# A nanobody against the N-terminal face of an archaeal HIT protein

An arginine on the target's first helix places a positive charge beside an oily patch of isoleucine, leucine and phenylalanine. The target is a HIT family protein from Euryarchaeota, and the binder is a 116-residue nanobody. All structures here are modeled, and every effect on binding is a prediction rather than a measurement.

Target sequence: MSCIFCRIVDGDLPSRTVYESSEALAFLDANPLTKGHTLVVPKDHYETVGDLPPEAAGAVFEAVSAVTPRVEAAVDADATTVAVNNGEAAGQEVPHTHVHVVPRFEGDGNGPIHRLFSARPSLSDAELDDIAAAIRDVEV

Starting binder sequence: QVQLVESGGGLVQPGGRLRLSCAASGFTRPILLMQWYRQSPGTERELVAAIILLLNMTDYGDSVKGRFTISRDNAKTTVYLEMNSLKPEDTATYYCSALSRDEEYWGRGTQVTVSS

Here is the predicted structure of the unmutated complex.
Amino acid sequence: MSCIFCRIVDGDLPSRTVYESSEALAFLDANPLTKGHTLVVPKDHYETVGDLPPEAAGAVFEAVSAVTPRVEAAVDADATTVAVNNGEAAGQEVPHTHVHVVPRFEGDGNGPIHRLFSARPSLSDAELDDIAAAIRDVEV
Amino acid sequence: QVQLVESGGGLVQPGGRLRLSCAASGFTRPILLMQWYRQSPGTERELVAAIILLLNMTDYGDSVKGRFTISRDNAKTTVYLEMNSLKPEDTATYYCSALSRDEEYWGRGTQVTVSS
Repeated sequence: MSCIFCRIVDGDLPSRTVYESSEALAFLDANPLTKGHTLVVPKDHYETVGDLPPEAAGAVFEAVSAVTPRVEAAVDADATTVAVNNGEAAGQEVPHTHVHVVPRFEGDGNGPIHRLFSARPSLSDAELDDIAAAIRDVEV
Repeated sequence: QVQLVESGGGLVQPGGRLRLSCAASGFTRPILLMQWYRQSPGTERELVAAIILLLNMTDYGDSVKGRFTISRDNAKTTVYLEMNSLKPEDTATYYCSALSRDEEYWGRGTQVTVSS
């Protein structure tokens, strides 16, 4: 098995685990963006968010919900940024779905998701309506 | 292209020491994990040591714990295995491996022989 998160889940590699359920595991990121940076993963191998069956998606976000207040309290954080780099083009380096829980502190100099993007499209109301319809019409 | 090159193997007396090196090159994505495995004829490969770069942790096989130390060059993709108090049962071909994304890469191995 070539997945590092699967090896961690199976106990073949160590981790600093902070939460575990039957379907999800959370552990510290050792190269944290901020103190307390935590990763939440499904125990079964799903590469992207869209690959998660409903039960696994529920279990992962249940873990995120449980972990965020505990992380905030433990490191005295004011908030958390919860994010997923979903897919290689978005910077996903481990092809196993993982949710980042990143503690935030007043004055930390970091921005919201909107500061990740330097250019914004200029879309008309008609273009927005077309995009919304296109999204609804995709067959999965 | 991606390469892993092991060096530092050789013949050493029981109780001696060796330092193995594994030089990694050609990686365009982060290396998540580097490991040392060993294999004697007629046996399966066994984990010797791991440095989990993603987690900043190390791990060791039971038979080498306390005698071997894995480390790396801070600025480089070179990993070392310091082998102390060597025993005849440590005789094997030692292989370096690296995991990047979902691909595992292997070196050609270096022979370590512990004999009087």

Numbering is sequential along each chain and follows no antibody scheme. The arginine is the target's R7, and the patch includes its I4, F5, I8, L13 and F27. Each step mutates the reference, the best binder so far, and is compared with it.

## The CDR1 and CDR2 loops

The predicted effect of R29Q/L32G/L55I on affinity is strongly detrimental. In the reference, R29 forms a salt bridge with the target's E88, L32 rests on its I4 and V94, and L55 lies against its I8, S15 and F27. The variant cannot be placed reliably, so the lost charge, deleted side chain and altered branching are all possible causes.

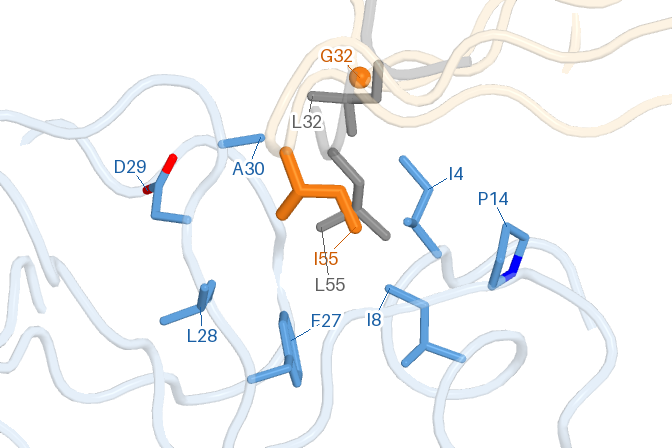
L55I and L32G near the target's I4, I8 and F27, with old side chains gray, new ones orange and target residues blue. The close-ups each come from a single predicted structure, whose polar contacts are dashed; the text counts only contacts that most of the models share.

The binder bearing P30H/L54T is expected to engage the target less tightly than the reference does. P30 normally touches the target's E93, while L54 covers its I4 and F5. A small polar threonine may cover that hydrophobic pair poorly, and histidine may loosen CDR1, but the modeled complex is too uncertain to tell.

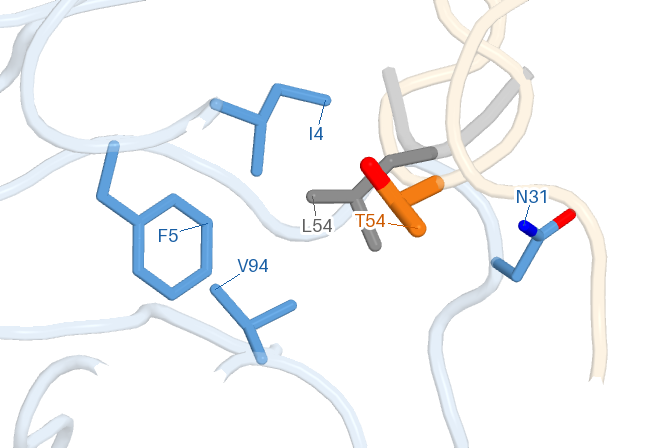
L54T beside the target's I4, F5, N31 and V94.

The computed effect of I52V on binding is neutral. Isoleucine reaches the target's L13 and P14, whereas the shorter valine keeps only L13. The extra carbon seems dispensable, and the reference stands.

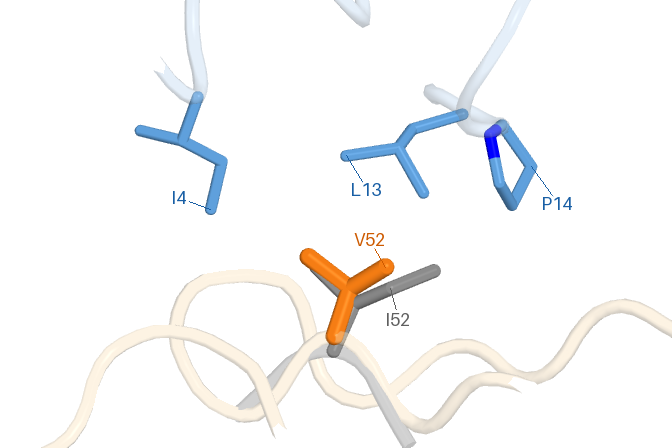
I52V with the target's I4, L13 and P14.

With D59R in place, the binder is predicted to roughly match the reference. Aspartate leans on the target's P14; arginine instead lies along its D12 and hydrogen-bonds to that residue's backbone. The exchange appears even despite the charge reversal, and it is not retained.

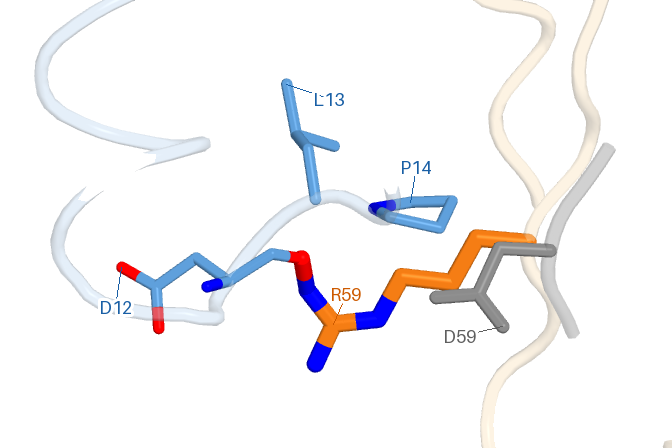
D59R alongside the target's D12, L13 and P14.

## The target's N-terminus and the loop around R16

Our model estimates that L55A/E104Y boosts binding, and this variant becomes the reference. Alanine gives up leucine's packing on the target's I8, S15 and F27 but preserves the backbone hydrogen bond to its R16. Y104 replaces glutamate's salt bridge to the target's R7 with a hydrogen bond, and also packs on its M1 and bonds to its S2 backbone, while the binder's L99 leaves S2. Wider coverage of the N-terminus or relief of crowding at 55 could explain the gain.

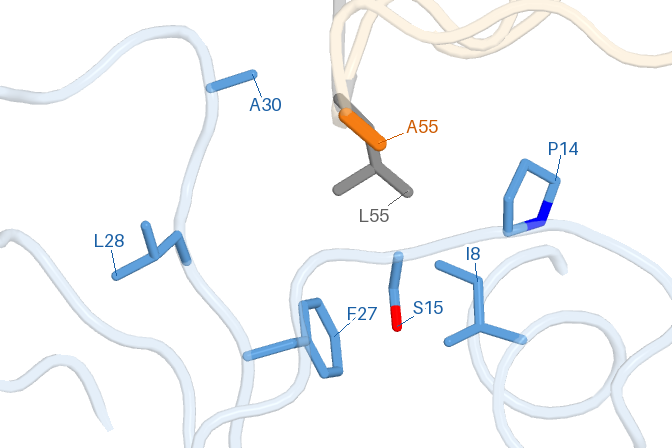
L55A facing the target's I8, S15 and F27.

The L33F variant is dropped, as it is predicted to bind far worse. L33 sits against the target's L13, and a rigid ring may be too bulky for that space. No dependable structure emerges to confirm this.

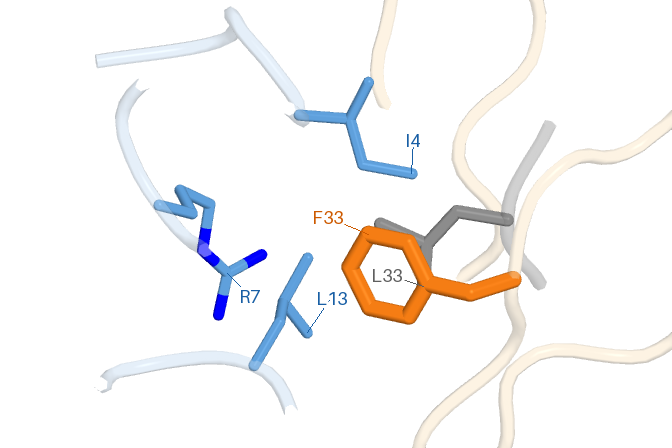
L33F near the target's I4, R7 and L13.

For L53K/A55S/Y104W, the expected effect on affinity is severely detrimental, and the reference is kept. The mutations add a charge and a hydroxyl to a largely hydrophobic CDR2 tip, and replace the tyrosine that bonds to the target's S2 and R7 with a larger indole. With the binder's position unresolved, none can be singled out.

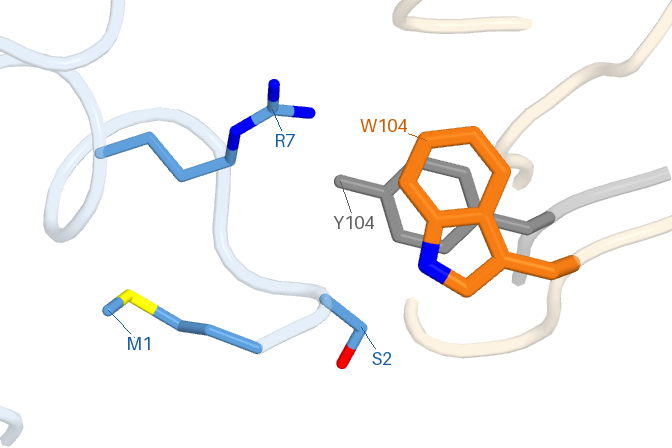
Y104W by the target's M1, S2 and R7.

The binder carrying M57P/D59S/Y104N is modeled as engaging the target much less tightly than the reference, and it has no trustworthy placement. M57 ordinarily stretches along the target's P14, S15 and R16, which proline probably cannot span. Serine also shortens the side chain facing the target's P14, and asparagine removes the ring against its M1, so the loss may be shared.

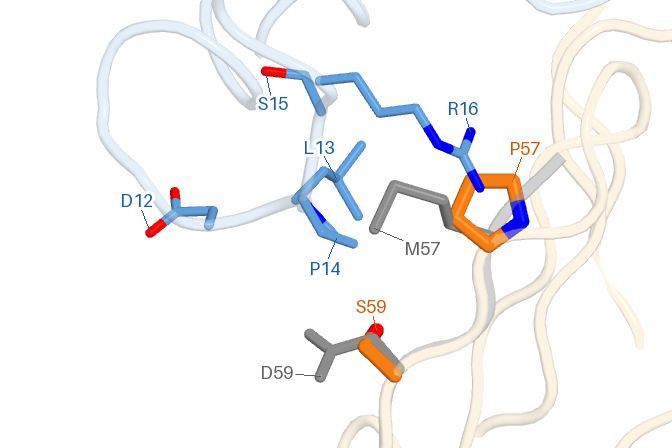
M57P and D59S near the target's D12 to R16, with the variant laid onto the earlier design's pose.

The predicted effect of N56G on binding is positive, and it is carried forward. Asparagine only grazes the target's R16 and A30, whereas glycine makes a backbone hydrogen bond to R16. The binder's A55 now settles on the target's S15, and Y104 shifts its packing from M1 to S2. Glycine allows backbone angles that other residues resist, which may let this turn seat more closely.

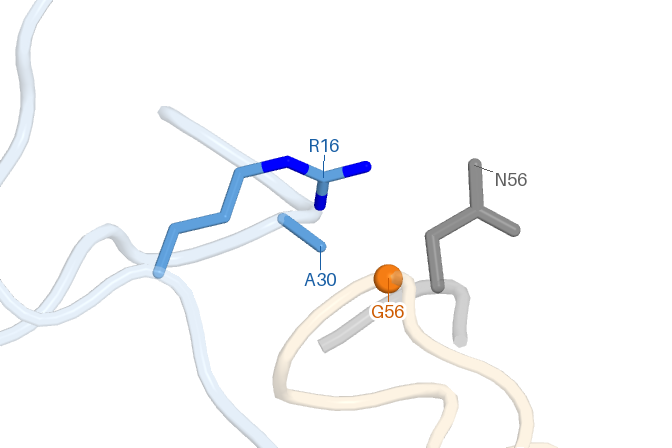
N56G next to the target's R16 and A30.

With A55L/Y104E in place, the binder is expected to underperform the reference, which is retained. Restoring these starting residues recovers the packing on the target's I8 and F27 and the salt bridge to its R7. However, tyrosine's contacts with the target's S2 go, as do hydrogen bonds from the binder's G56 to R16 and from its K76 to N31. Leucine may prop the turn away, although the two reversions are not separated.

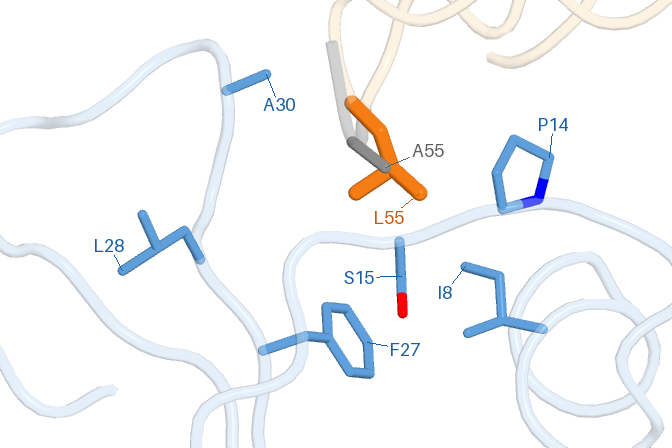
A55L among the target's I8, S15 and F27.

## CDR3 and the CDR2 turn

The model estimates that I52V/L99F/R101Y strengthens binding, giving a new reference. F99 adds the target's C3 to leucine's contact with I4. Y101 surrenders arginine's salt bridge to the target's E88 and hydrogen bond to its Q92 backbone, but lies across E88, E93 and P95. V52 keeps its predecessor's contacts. Elsewhere, the binder's R29 loses a salt bridge to E93, its L32 leaves V94, and its Y104 returns to M1. Since I52V alone was neutral, the aromatic pair probably supplies the gain through broader packing.

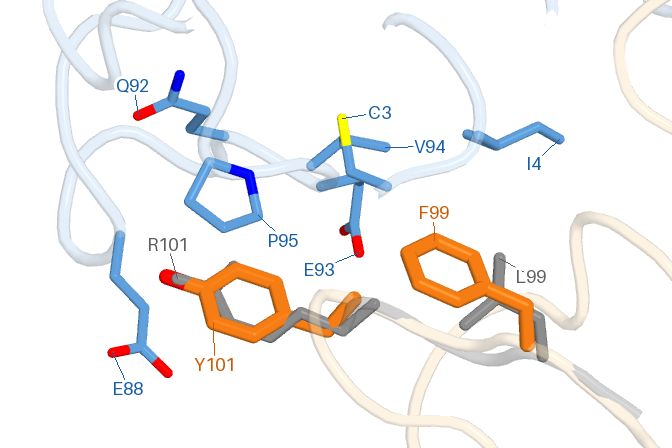
R101Y and L99F against the target's C3, I4, E88, E93 and P95.

The G56D/Y104R variant is predicted to bind far worse and is set aside. Aspartate may strain the turn that bonds to the target's R16, while arginine brings a positive charge toward the target's R7, where tyrosine made a hydrogen bond. Both explanations are tentative, because the model finds no convincing arrangement.

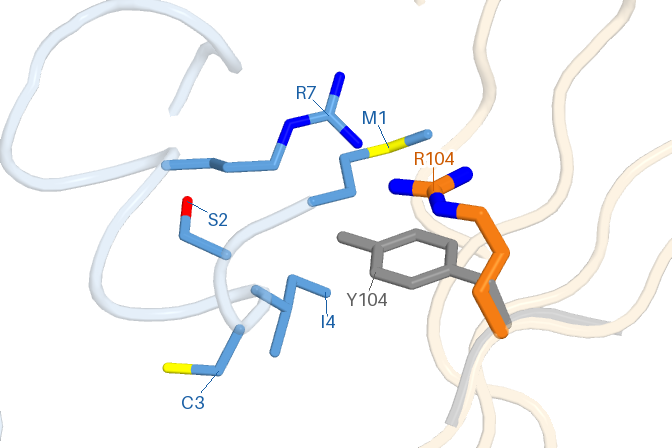
Y104R near the target's M1, S2 and R7, with the variant laid onto the earlier design's pose.

The computed effect of G56W/D59L on affinity is sharply detrimental. Tryptophan packs on the target's A30 and N31 and hydrogen-bonds to N31, but the backbone bond to R16 disappears and the binder's A55 lifts off S15. L59 scarcely reaches the target's P14, which aspartate touched. The new contacts apparently fail to repay these losses, and the reference stays.

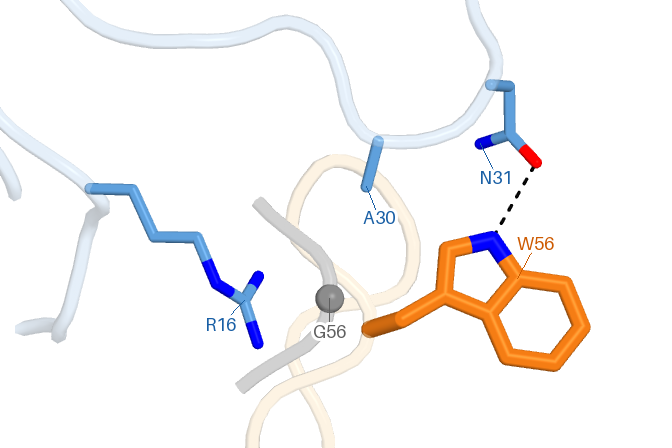
G56W with the target's R16, A30 and N31.

The binder bearing V52I/G56N is predicted to hold the target less tightly than the reference does. Isoleucine meets the target's L13 and P14 just as valine does. Asparagine, however, forfeits the bond to the target's R16, and A55 again loses S15. This mirrors the N56G step and points to position 56, so glycine remains.

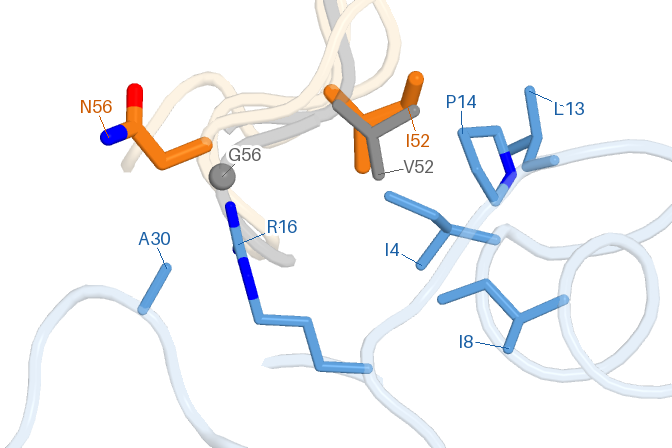
V52I and G56N near the target's L13, P14, R16 and A30.

## The target's surface from E88 to P95

The modeled effect of R29Y/Y101L on binding is strongly negative, and neither mutation is kept. R29 provides the remaining salt bridge to the target's E88, and Y101 covers its E88, E93 and P95. Losing either the charge or the flat ring could matter, but the variant's structure is too doubtful to decide.

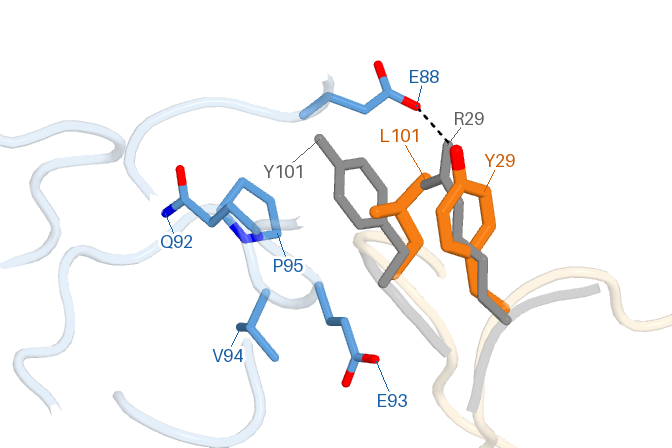
Y101L and R29Y by the target's E88, E93, V94 and P95.

With L32F/D59H in place, the binder is predicted to outbind the reference and replaces it. Leucine touched the target's I4, whereas phenylalanine rests on its E93 and V94. H59 keeps aspartate's contact with the target's P14. The changed packing makes F32 the likelier contributor, though neither mutation is tested alone.

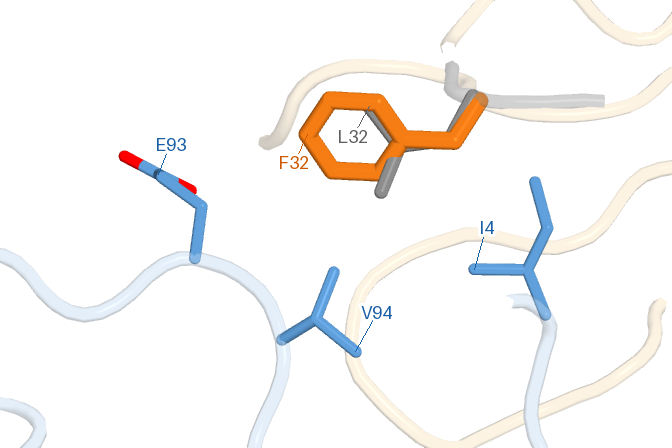
L32F with the target's I4, E93 and V94.

## What the target asks of a binder

The best design carries L32F/I52V/L55A/N56G/D59H/L99F/R101Y/E104Y. It is predicted to bind far better than the starting nanobody, and its interface is modeled with confidence.

Final binder sequence: QVQLVESGGGLVQPGGRLRLSCAASGFTRPIFLMQWYRQSPGTERELVAAIVLLAGMTHYGDSVKGRFTISRDNAKTTVYLEMNSLKPEDTATYYCSAFSYDEYYWGRGTQVTVSS

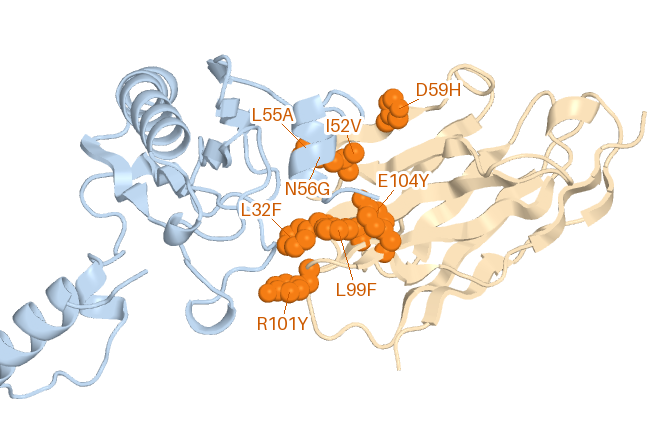
The final complex, with the target pale blue, the binder pale orange and side chains that differ from the start as orange spheres.

The predictions favor a compact CDR2 turn against the target's S15 and R16, with glycine at 56 as the best-supported choice and alanine at 55. Hydrophobic residues surround it: the binder's L54 on the target's I4, F5 and F27, M57 along P14 to R16, and L33 with valine or isoleucine at 52 on L13. Position 59 accommodates aspartate, arginine or histidine.

They also favor aromatic side chains: F32 and Y101 over the target's E88 to P95 surface, F99 on its C3, I4 and V94, and Y104 at its M1, S2 and R7. Each arrived alongside other mutations, so individual credit is uncertain. The binder's R29 retains its salt bridge to E88, but those from positions 101 and 104 appear replaceable.

The clearest things to avoid are a ring at 33 and a side chain at 56. On weaker evidence from combined mutations, the predictions also disfavor polar residues at 53 to 55, proline at 57, glycine at 32, loss of the charge at 29, and the tested replacements for tyrosine at 101 and 104.